Interviewer: The target is a DUF7673 domain-containing protein from Enterobacterales.

Target sequence: MNEFLEVLAQSENQRQRLRVTPEEYQHAVNALVDIALTKTSGGRAAAQVLLSAWNGYVWQLDIPDLCYLDYDLLEQALIVIRGRVMLMKEPQEVIPEGNAVMKRIAAQWQHLNAERRGEKLDD

Starting minibinder: DKMTFDDFIDEFLSMDEDEKADLFENAAEENDIDPDDERFPEKLRIVLFREFKSALDSLGDVTDEQEERLRAVIEKAVERFEKLLQ

Folding the sequences together gives this model.
Amino acid sequence: MNEFLEVLAQSENQRQRLRVTPEEYQHAVNALVDIALTKTSGGRAAAQVLLSAWNGYVWQLDIPDLCYLDYDLLEQALIVIRGRVMLMKEPQEVIPEGNAVMKRIAAQWQHLNAERRGEKLDD
Amino acid sequence: DKMTFDDFIDEFLSMDEDEKADLFENAAEENDIDPDDERFPEKLRIVLFREFKSALDSLGDVTDEQEERLRAVIEKAVERFEKLLQ
Repeated sequence: MNEFLEVLAQSENQRQRLRVTPEEYQHAVNALVDIALTKTSGGRAAAQVLLSAWNGYVWQLDIPDLCYLDYDLLEQALIVIRGRVMLMKEPQEVIPEGNAVMKRIAAQWQHLNAERRGEKLDD
Repeated sequence: DKMTFDDFIDEFLSMDEDEKADLFENAAEENDIDPDDERFPEKLRIVLFREFKSALDSLGDVTDEQEERLRAVIEKAVERFEKLLQ
């Protein structure tokens, strides 16, 4: 029993390095939403992070597009990615009127939709 | 270093229901998983897999078959835990 718990505890450092608090995730999602509603290259990148975190089947993240974010927004984008994975919460779950916000972002960036897979799951 | 994959699994399976419940509750809390979340059992399984796999990787290489067994062991334990809560 004690040996099992000691072995299990060895992962604590890795967990802490990856940890995103709910408050950090909420803040980062809000930061990306603010820019995602702008028609800029940073807005395009932020939108892809949010949309892919919301529904990765329909929306994809072009990782090189993150190069157009300034350092503060890049940090927030990476926090959203990490938080989506670690907390297992979609962006709309952590902001007011989140479903409406995501639909607005989707409408603005409709051309980034995976259209070849659009209304059907497969060809 | 001395504990094998099989030793780790056997130790876990030997825990009584109260010990497993404490372990699961602590894992959820440490990973910020809400016990009232409607997908709590699924999220708990994911967290437990991350923790157990990370720990086992520190002991040696984990084969694909061992990983698959680990997932099954966790799934069964979480199902049992849920039944005891209901």

Designer: All structures and binding outcomes here are computed, not measured.

Interviewer: The first variant changes binder Arg50 to Gln and Phe52 to Val. Arg50 hydrogen-bonds to target Val85's backbone and contacts Val85 and Met86, while Phe52 meets target Leu8. Should these mutations go forward?

Designer: No, predicted binding falls sharply, and no reliable pose emerges. Both side chains shorten and may no longer reach their partners.

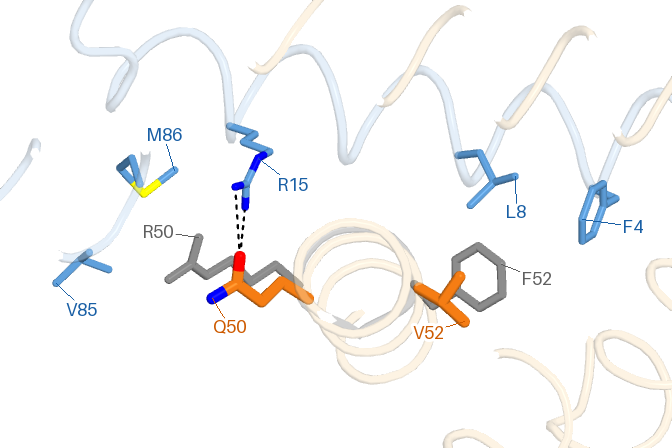
Arg50 to Gln and Phe52 to Val near target Leu8, Val85 and Met86, with old side chains gray, new ones orange and target residues blue. Here and below, any dashes link polar atoms that lie close in one sampled model; some don't hold up in repeat predictions, and the text doesn't count them.

Interviewer: Next come Glu19 to Arg, Ile33 to Pro and Val47 to Thr. The originals only graze the target: Glu19 at Met1, Ile33 at Leu87 and Met88, and Val47 at Met88. Keep or drop?

Designer: Drop them; predicted binding suffers. Despite new contacts elsewhere, binder Asp32 loses its salt bridge to target Arg19, perhaps because proline reshapes its loop.

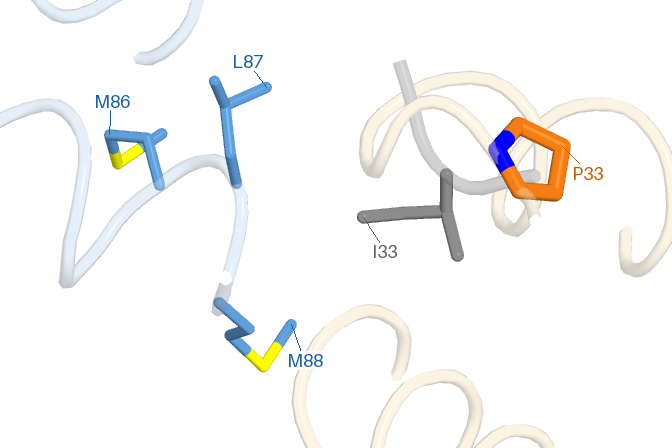
Ile33 to Pro near target Met86, Leu87 and Met88.

Interviewer: Binder Glu11 hydrogen-bonds to target Met1's backbone and lies against Phe4. Is Glu11 to Arg an upgrade?

Designer: It's a predicted sideways move, so Glu11 stays. Arginine still meets target Phe4, and a salt bridge to target Glu3 may offset the lost hydrogen bond.

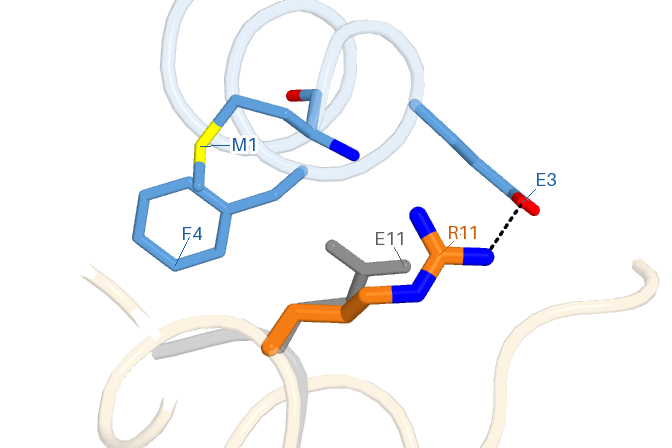
Glu11 to Arg near target Met1, Glu3 and Phe4.

Interviewer: Binder Phe8 covers target Phe4 and Val7, and Arg50 holds target Val85's backbone. Is binding worse with Phe8 to Leu and Arg50 to Glu?

Designer: Far worse in the prediction, with no dependable placement. Leucine offers less hydrophobic surface, and glutamate cannot donate that hydrogen bond; either could matter.

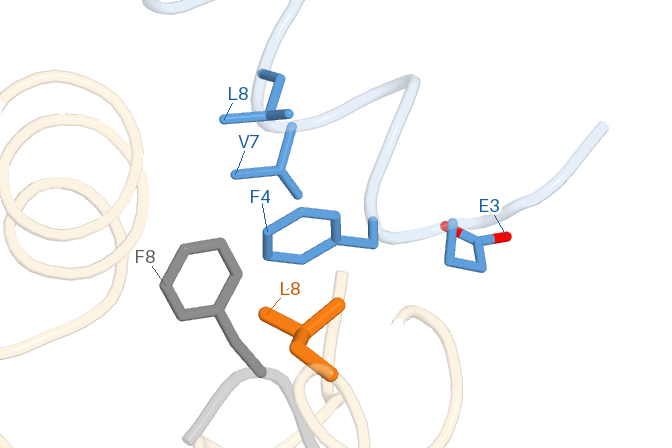
Phe8 to Leu near target Phe4, Val7 and Leu8.

Interviewer: Binder Asp1 has no lasting target contact, while Glu51 forms a salt bridge with target Arg15. Would Asp1 to His and Glu51 to Leu hurt the grip?

Designer: No, they're predicted to improve it, making this the best design so far. Binder Leu51 and Phe8 now both meet target Leu8, and Leu51's backbone hydrogen-bonds to target Ser11. His1 makes no steady contact, so hydrophobic packing probably explains the gain, though neither mutation appears alone.

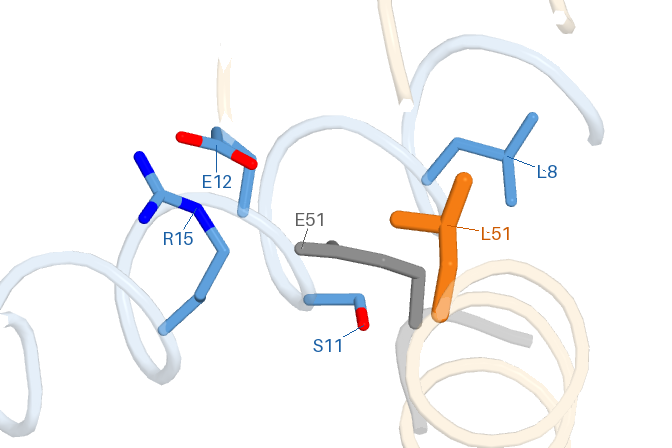
Glu51 to Leu near target Leu8, Ser11 and Arg15.

Interviewer: Binder Asp32 pairs with target Arg19 and contacts Pro22 and Leu87. Ile33 brushes target Met88, and Leu59 meets target Val7. Are Asp32 to Thr, Ile33 to Val and Leu59 to Ile a gain or a loss?

Designer: A predicted loss. The latter two keep their contacts, but Thr32 loses the salt bridge and most of the packing, making it the likeliest cause.

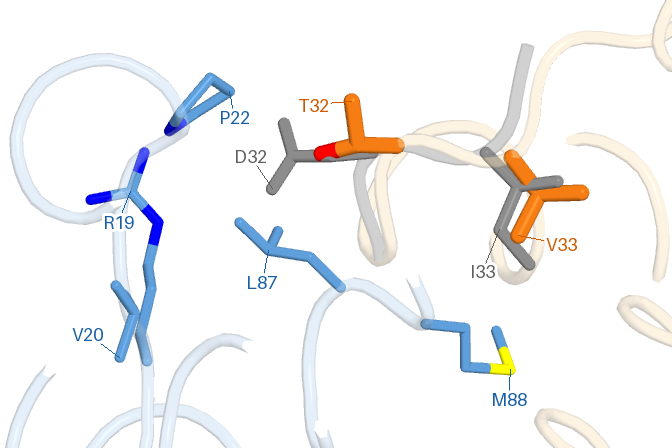
Asp32 to Thr and Ile33 to Val near target Arg19, Pro22, Leu87 and Met88.

Interviewer: Binder Ser54 hydrogen-bonds to target Gln14. Should Ser54 to Leu be carried forward?

Designer: No, it seems to undermine predicted binding severely. Leucine reaches target Ser11 and Arg15, but binder Phe8 loses target Val7 and binder Ala55 loses target Leu8. The bulk probably pushes the helices apart.

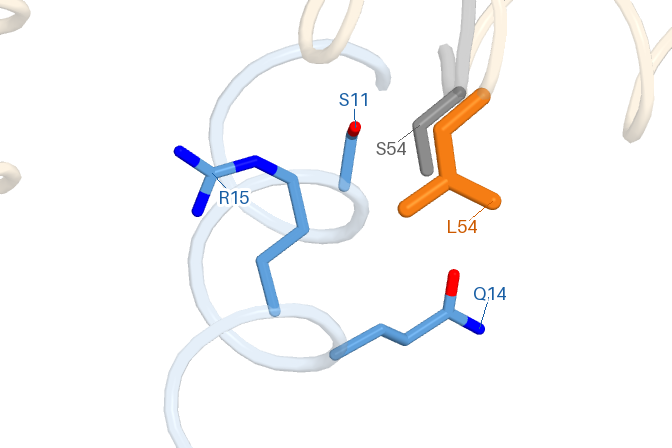
Ser54 to Leu near target Ser11, Gln14 and Arg15.

Interviewer: Binder Leu23 skims target Leu8, and Ala55 sits against target Val7 and Leu8. Would you keep Leu23 to Arg with Ala55 to Tyr?

Designer: I'd drop them; computed binding is much poorer and the pose uncertain. Tyrosine may not fit, or arginine may put charge among hydrophobic residues.

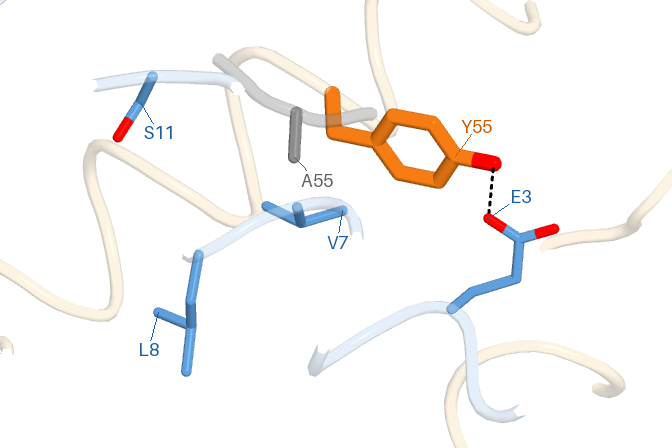
Ala55 to Tyr near target Val7, Leu8 and Ser11.

Interviewer: Are Phe8 to Val, Leu23 to Asp and Glu30 to Met an upgrade? Phe8 covers target Phe4, Val7 and Leu8, and Leu23 grazes target Leu8. Glu30 sits near target Glu12, its backbone hydrogen-bonded to target Arg15.

Designer: They're a major predicted downgrade, without a trustworthy pose. Shrinking Phe8 and charging position 23 plausibly disrupt the hydrophobic cluster, obscuring any effect of Met30.

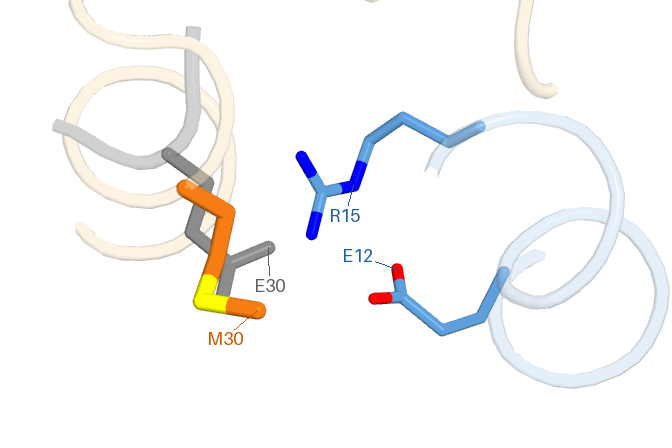
Glu30 to Met near target Glu12 and Arg15.

Interviewer: Binder Ile33 brushes target Met88, Lys43 rests on it and hydrogen-bonds to its backbone, and Phe52 meets target Leu8. Is binding worse with Ile33 to Val, Lys43 to Arg and Phe52 to Tyr?

Designer: Yes, much worse as modelled. Those contacts survive, and Arg43 adds a salt bridge to target Glu93, but binder Leu51 leaves target Leu8. Tyrosine's hydroxyl might disturb that packing, though the contacts don't fully explain the drop.

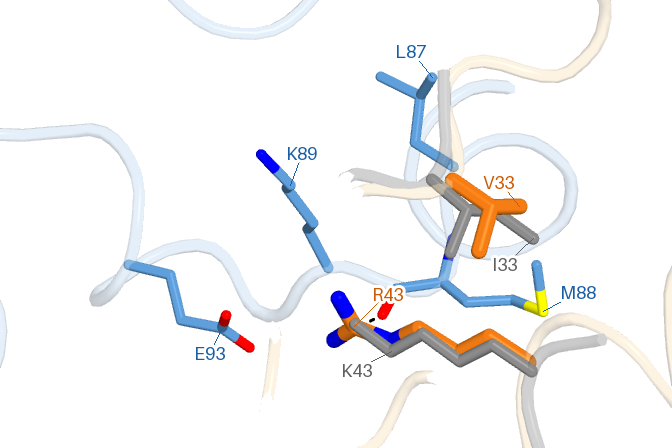
Lys43 to Arg and Ile33 to Val near target Met88 and Glu93.

Interviewer: Would Leu23 to Phe, Glu30 to Tyr and Leu59 to Arg hurt the grip? Leu23 skims target Leu8, Glu30 lies by target Glu12 and Arg15, and Leu59 contacts target Val7.

Designer: Yes, they're expected to weaken it. Phe23 packs against target Phe4 and Leu8, Tyr30 keeps the backbone hydrogen bond, and Arg59 still meets target Val7. Charge beside that valine may cost more than the added packing gains.

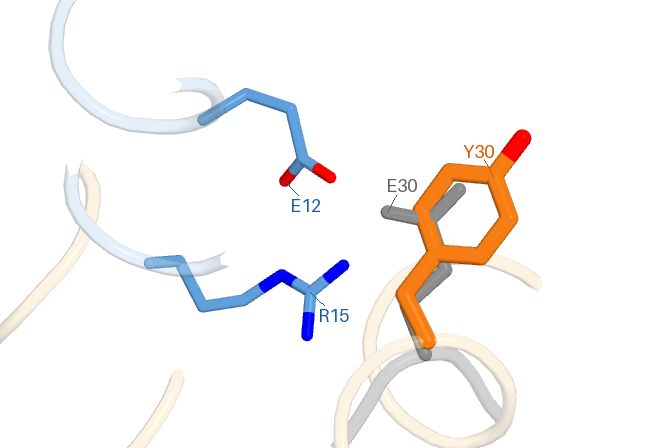
Glu30 to Tyr near target Glu12 and Arg15.

Interviewer: Binder Phe8 and Ala55 share target Val7 and Leu8, and Asp32 pairs with target Arg19. Gain or loss for Phe8 to Asn, Asp32 to Trp and Ala55 to Met?

Designer: A large predicted loss, and the binder shifts. Trp32 spreads over target Arg19, Thr21, Pro22 and Leu87, but Asn8 retains only target Phe4. Met55 reaches from target Phe4 to Ser11 and may displace the helix.

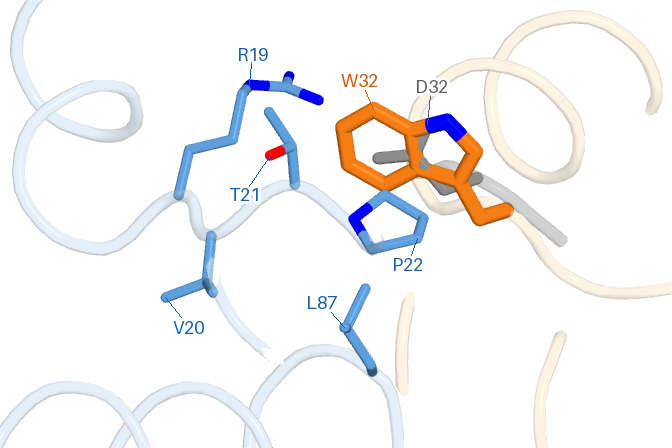
Asp32 to Trp near target Arg19, Thr21, Pro22 and Leu87.

Interviewer: Should Leu59 to Arg go forward on its own, replacing the leucine against target Val7?

Designer: No, predicted binding declines. Arginine keeps that contact and adds a salt bridge to target Glu3, yet the spot apparently prefers a hydrophobic side chain.

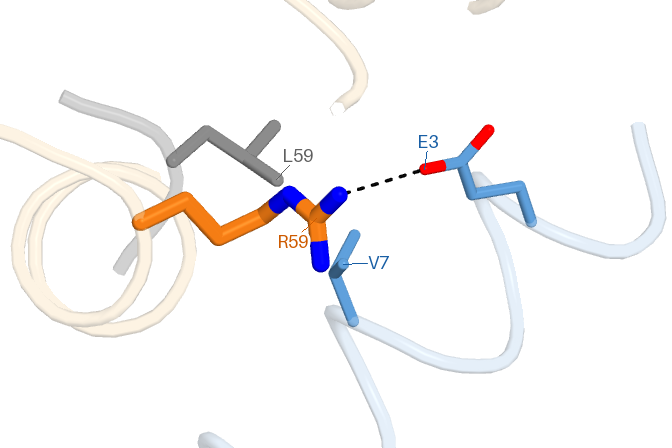
Leu59 to Arg near target Glu3 and Val7.

Interviewer: Binder Glu30 remains near target Glu12, its backbone bonded to target Arg15. Keep or drop Glu30 to Ala?

Designer: Keep it; predicted binding improves, giving a new best design so far. The backbone hydrogen bond persists, and binder Ser54 now meets target Ser11. Removing repulsion between the glutamates is the likely benefit.

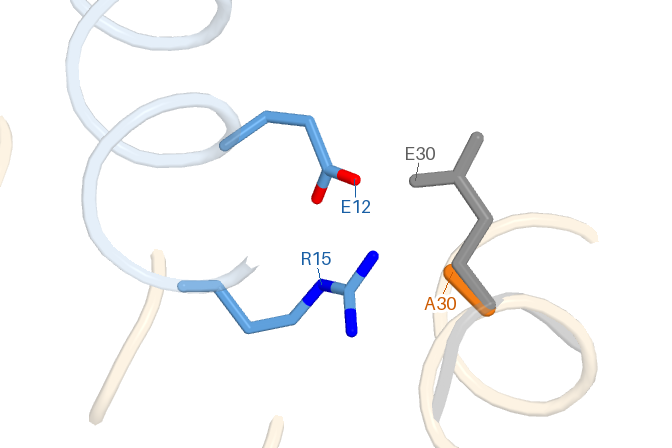
Glu30 to Ala near target Glu12 and Arg15.

Interviewer: Binder Glu11 and Met15 both touch target Phe4, and Glu11 hydrogen-bonds to target Met1. Is Glu11 to Gln with Met15 to Phe an upgrade?

Designer: No, a steep predicted downgrade. Both still meet target Phe4, but the hydrogen bond goes and binder Phe8 loses target Val7. Since Arg11 manages without that bond, crowding by Phe15 is a reasonable suspect.

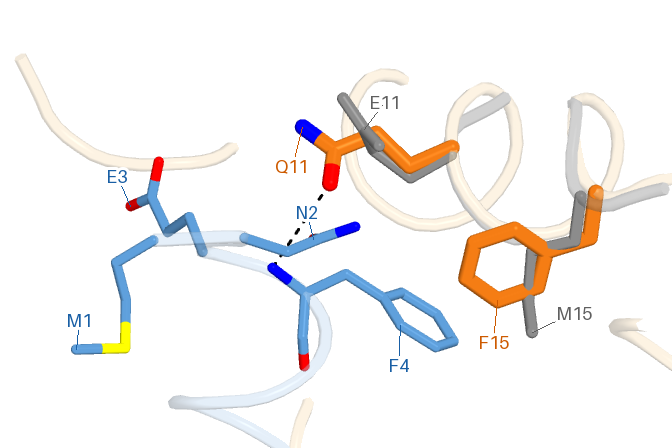
Glu11 to Gln and Met15 to Phe near target Met1 and Phe4.

Interviewer: Binder Asp32 contacts target Arg19, Pro22 and Leu87, Ile33 grazes target Met88, and Ser54 engages target Ser11 and Gln14. Is binding worse with Asp32 to Tyr, Ile33 to Leu and Ser54 to Gly?

Designer: No, it's predicted to be better, and this becomes the best design so far. Tyr32 hydrogen-bonds to target Arg19 and lies across Arg19, Thr21, Pro22 and Leu87. Leu33 and Gly54 make only glancing contacts. The ring's coverage may help, as may the room glycine leaves, but their contributions can't be separated.

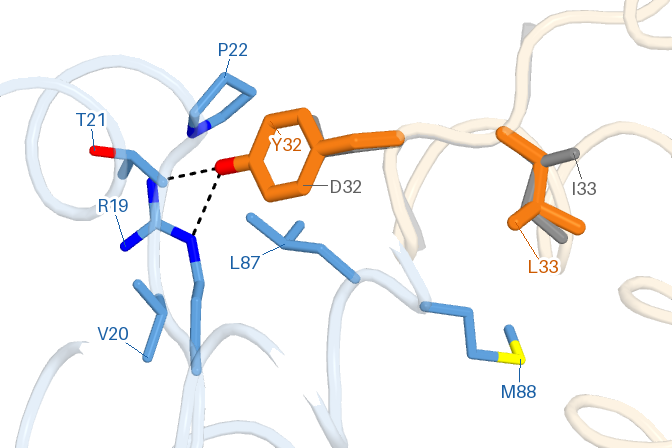
Asp32 to Tyr and Ile33 to Leu near target Arg19, Thr21, Pro22 and Met88.

Interviewer: Would Glu11 to Arg, Asn31 to Leu and Gly54 to Ala hurt? Glu11 contacts target Met1 and Phe4, Asn31 skims target Arg15, Met86 and Leu87, and Gly54 skims target Ser11 and Gln14.

Designer: Yes, modelled binding weakens greatly. Leu31 meets target Arg15, but binder Ala30 loses its hydrogen bond there, and binder Phe8 and Ala55 lose packing. Arg11 is neutral alone in the starting design, so suspicion falls on the other two.

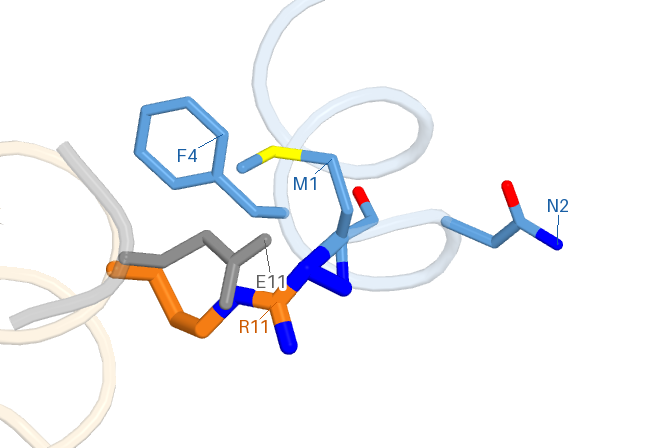
Glu11 to Arg near target Met1, Asn2 and Phe4.

Interviewer: Binder Leu23 grazes target Leu8, Leu33 grazes target Met88, and Ala55 nestles against target Val7 and Leu8. Gain or loss for Leu23 to Lys, Leu33 to Ala and Ala55 to Met?

Designer: A heavy predicted loss, with no convincing pose. Again, charge at 23 or bulk at 55 could be responsible.

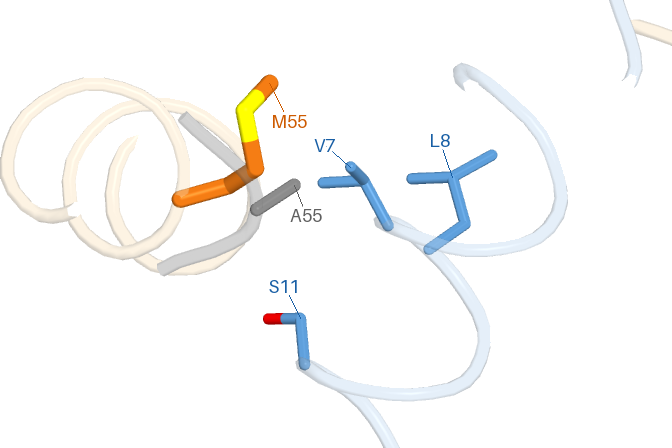
Ala55 to Met near target Val7, Leu8 and Ser11.

Interviewer: Binder Glu11 and Arg50 hydrogen-bond to the backbones of target Met1 and Val85, respectively. Should Glu11 to Leu and Arg50 to Lys go forward?

Designer: No, predicted binding drops sharply. Leu11 still meets target Phe4, but both hydrogen bonds vanish and Lys50 hardly reaches the target. Positive charge alone apparently cannot replace arginine's reach and geometry.

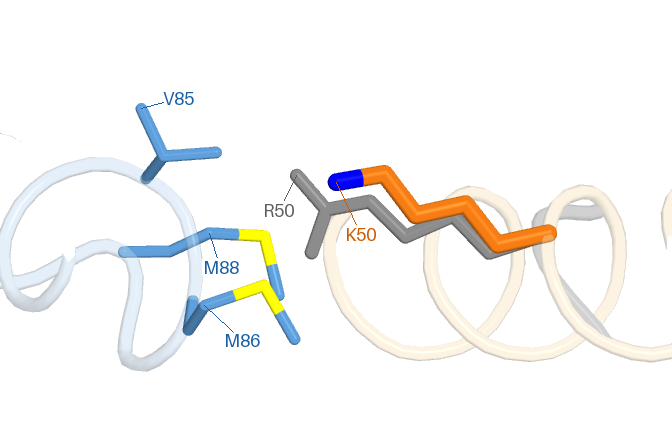
Arg50 to Lys near target Val85, Met86 and Met88.

Interviewer: Which design is best overall?

Designer: The one carrying Asp1 to His, Glu30 to Ala, Asp32 to Tyr, Ile33 to Leu, Glu51 to Leu and Ser54 to Gly. Its predicted binding far exceeds the starting design's, with a confidently modelled interface.

Final sequence: HKMTFDDFIDEFLSMDEDEKADLFENAAEANYLDPDDERFPEKLRIVLFRLFKGALDSLGDVTDEQEERLRAVIEKAVERFEKLLQ

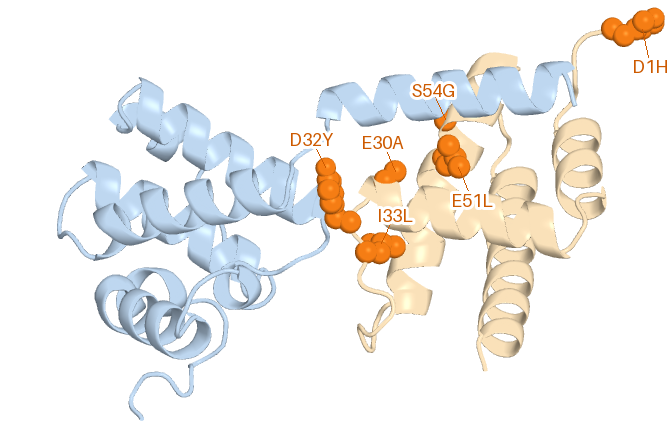
The final complex, with the target pale blue, the binder pale orange and changed side chains as orange spheres.

Interviewer: What does this target want from a binder?

Designer: The predictions favor hydrophobic cover for target Phe4, Val7 and Leu8, supplied by binder Met3, Phe8, Phe12, Met15, Leu51, Phe52 and Leu59, with small side chains at binder positions 54 and 55. At the other patch, they favor binder Arg50 and Lys43 hydrogen-bonding to the backbones of target Val85 and Met88, and binder Tyr32 lying across target Arg19, Thr21, Pro22 and Leu87.

They disfavor an acid at binder position 30, bulk at 54 and arginine at 59. Shrinking binder Phe8, replacing Arg50, enlarging Ala55 and charging position 23 also look risky, though those mutations always come with others. An added salt bridge is no guarantee of better predicted binding here.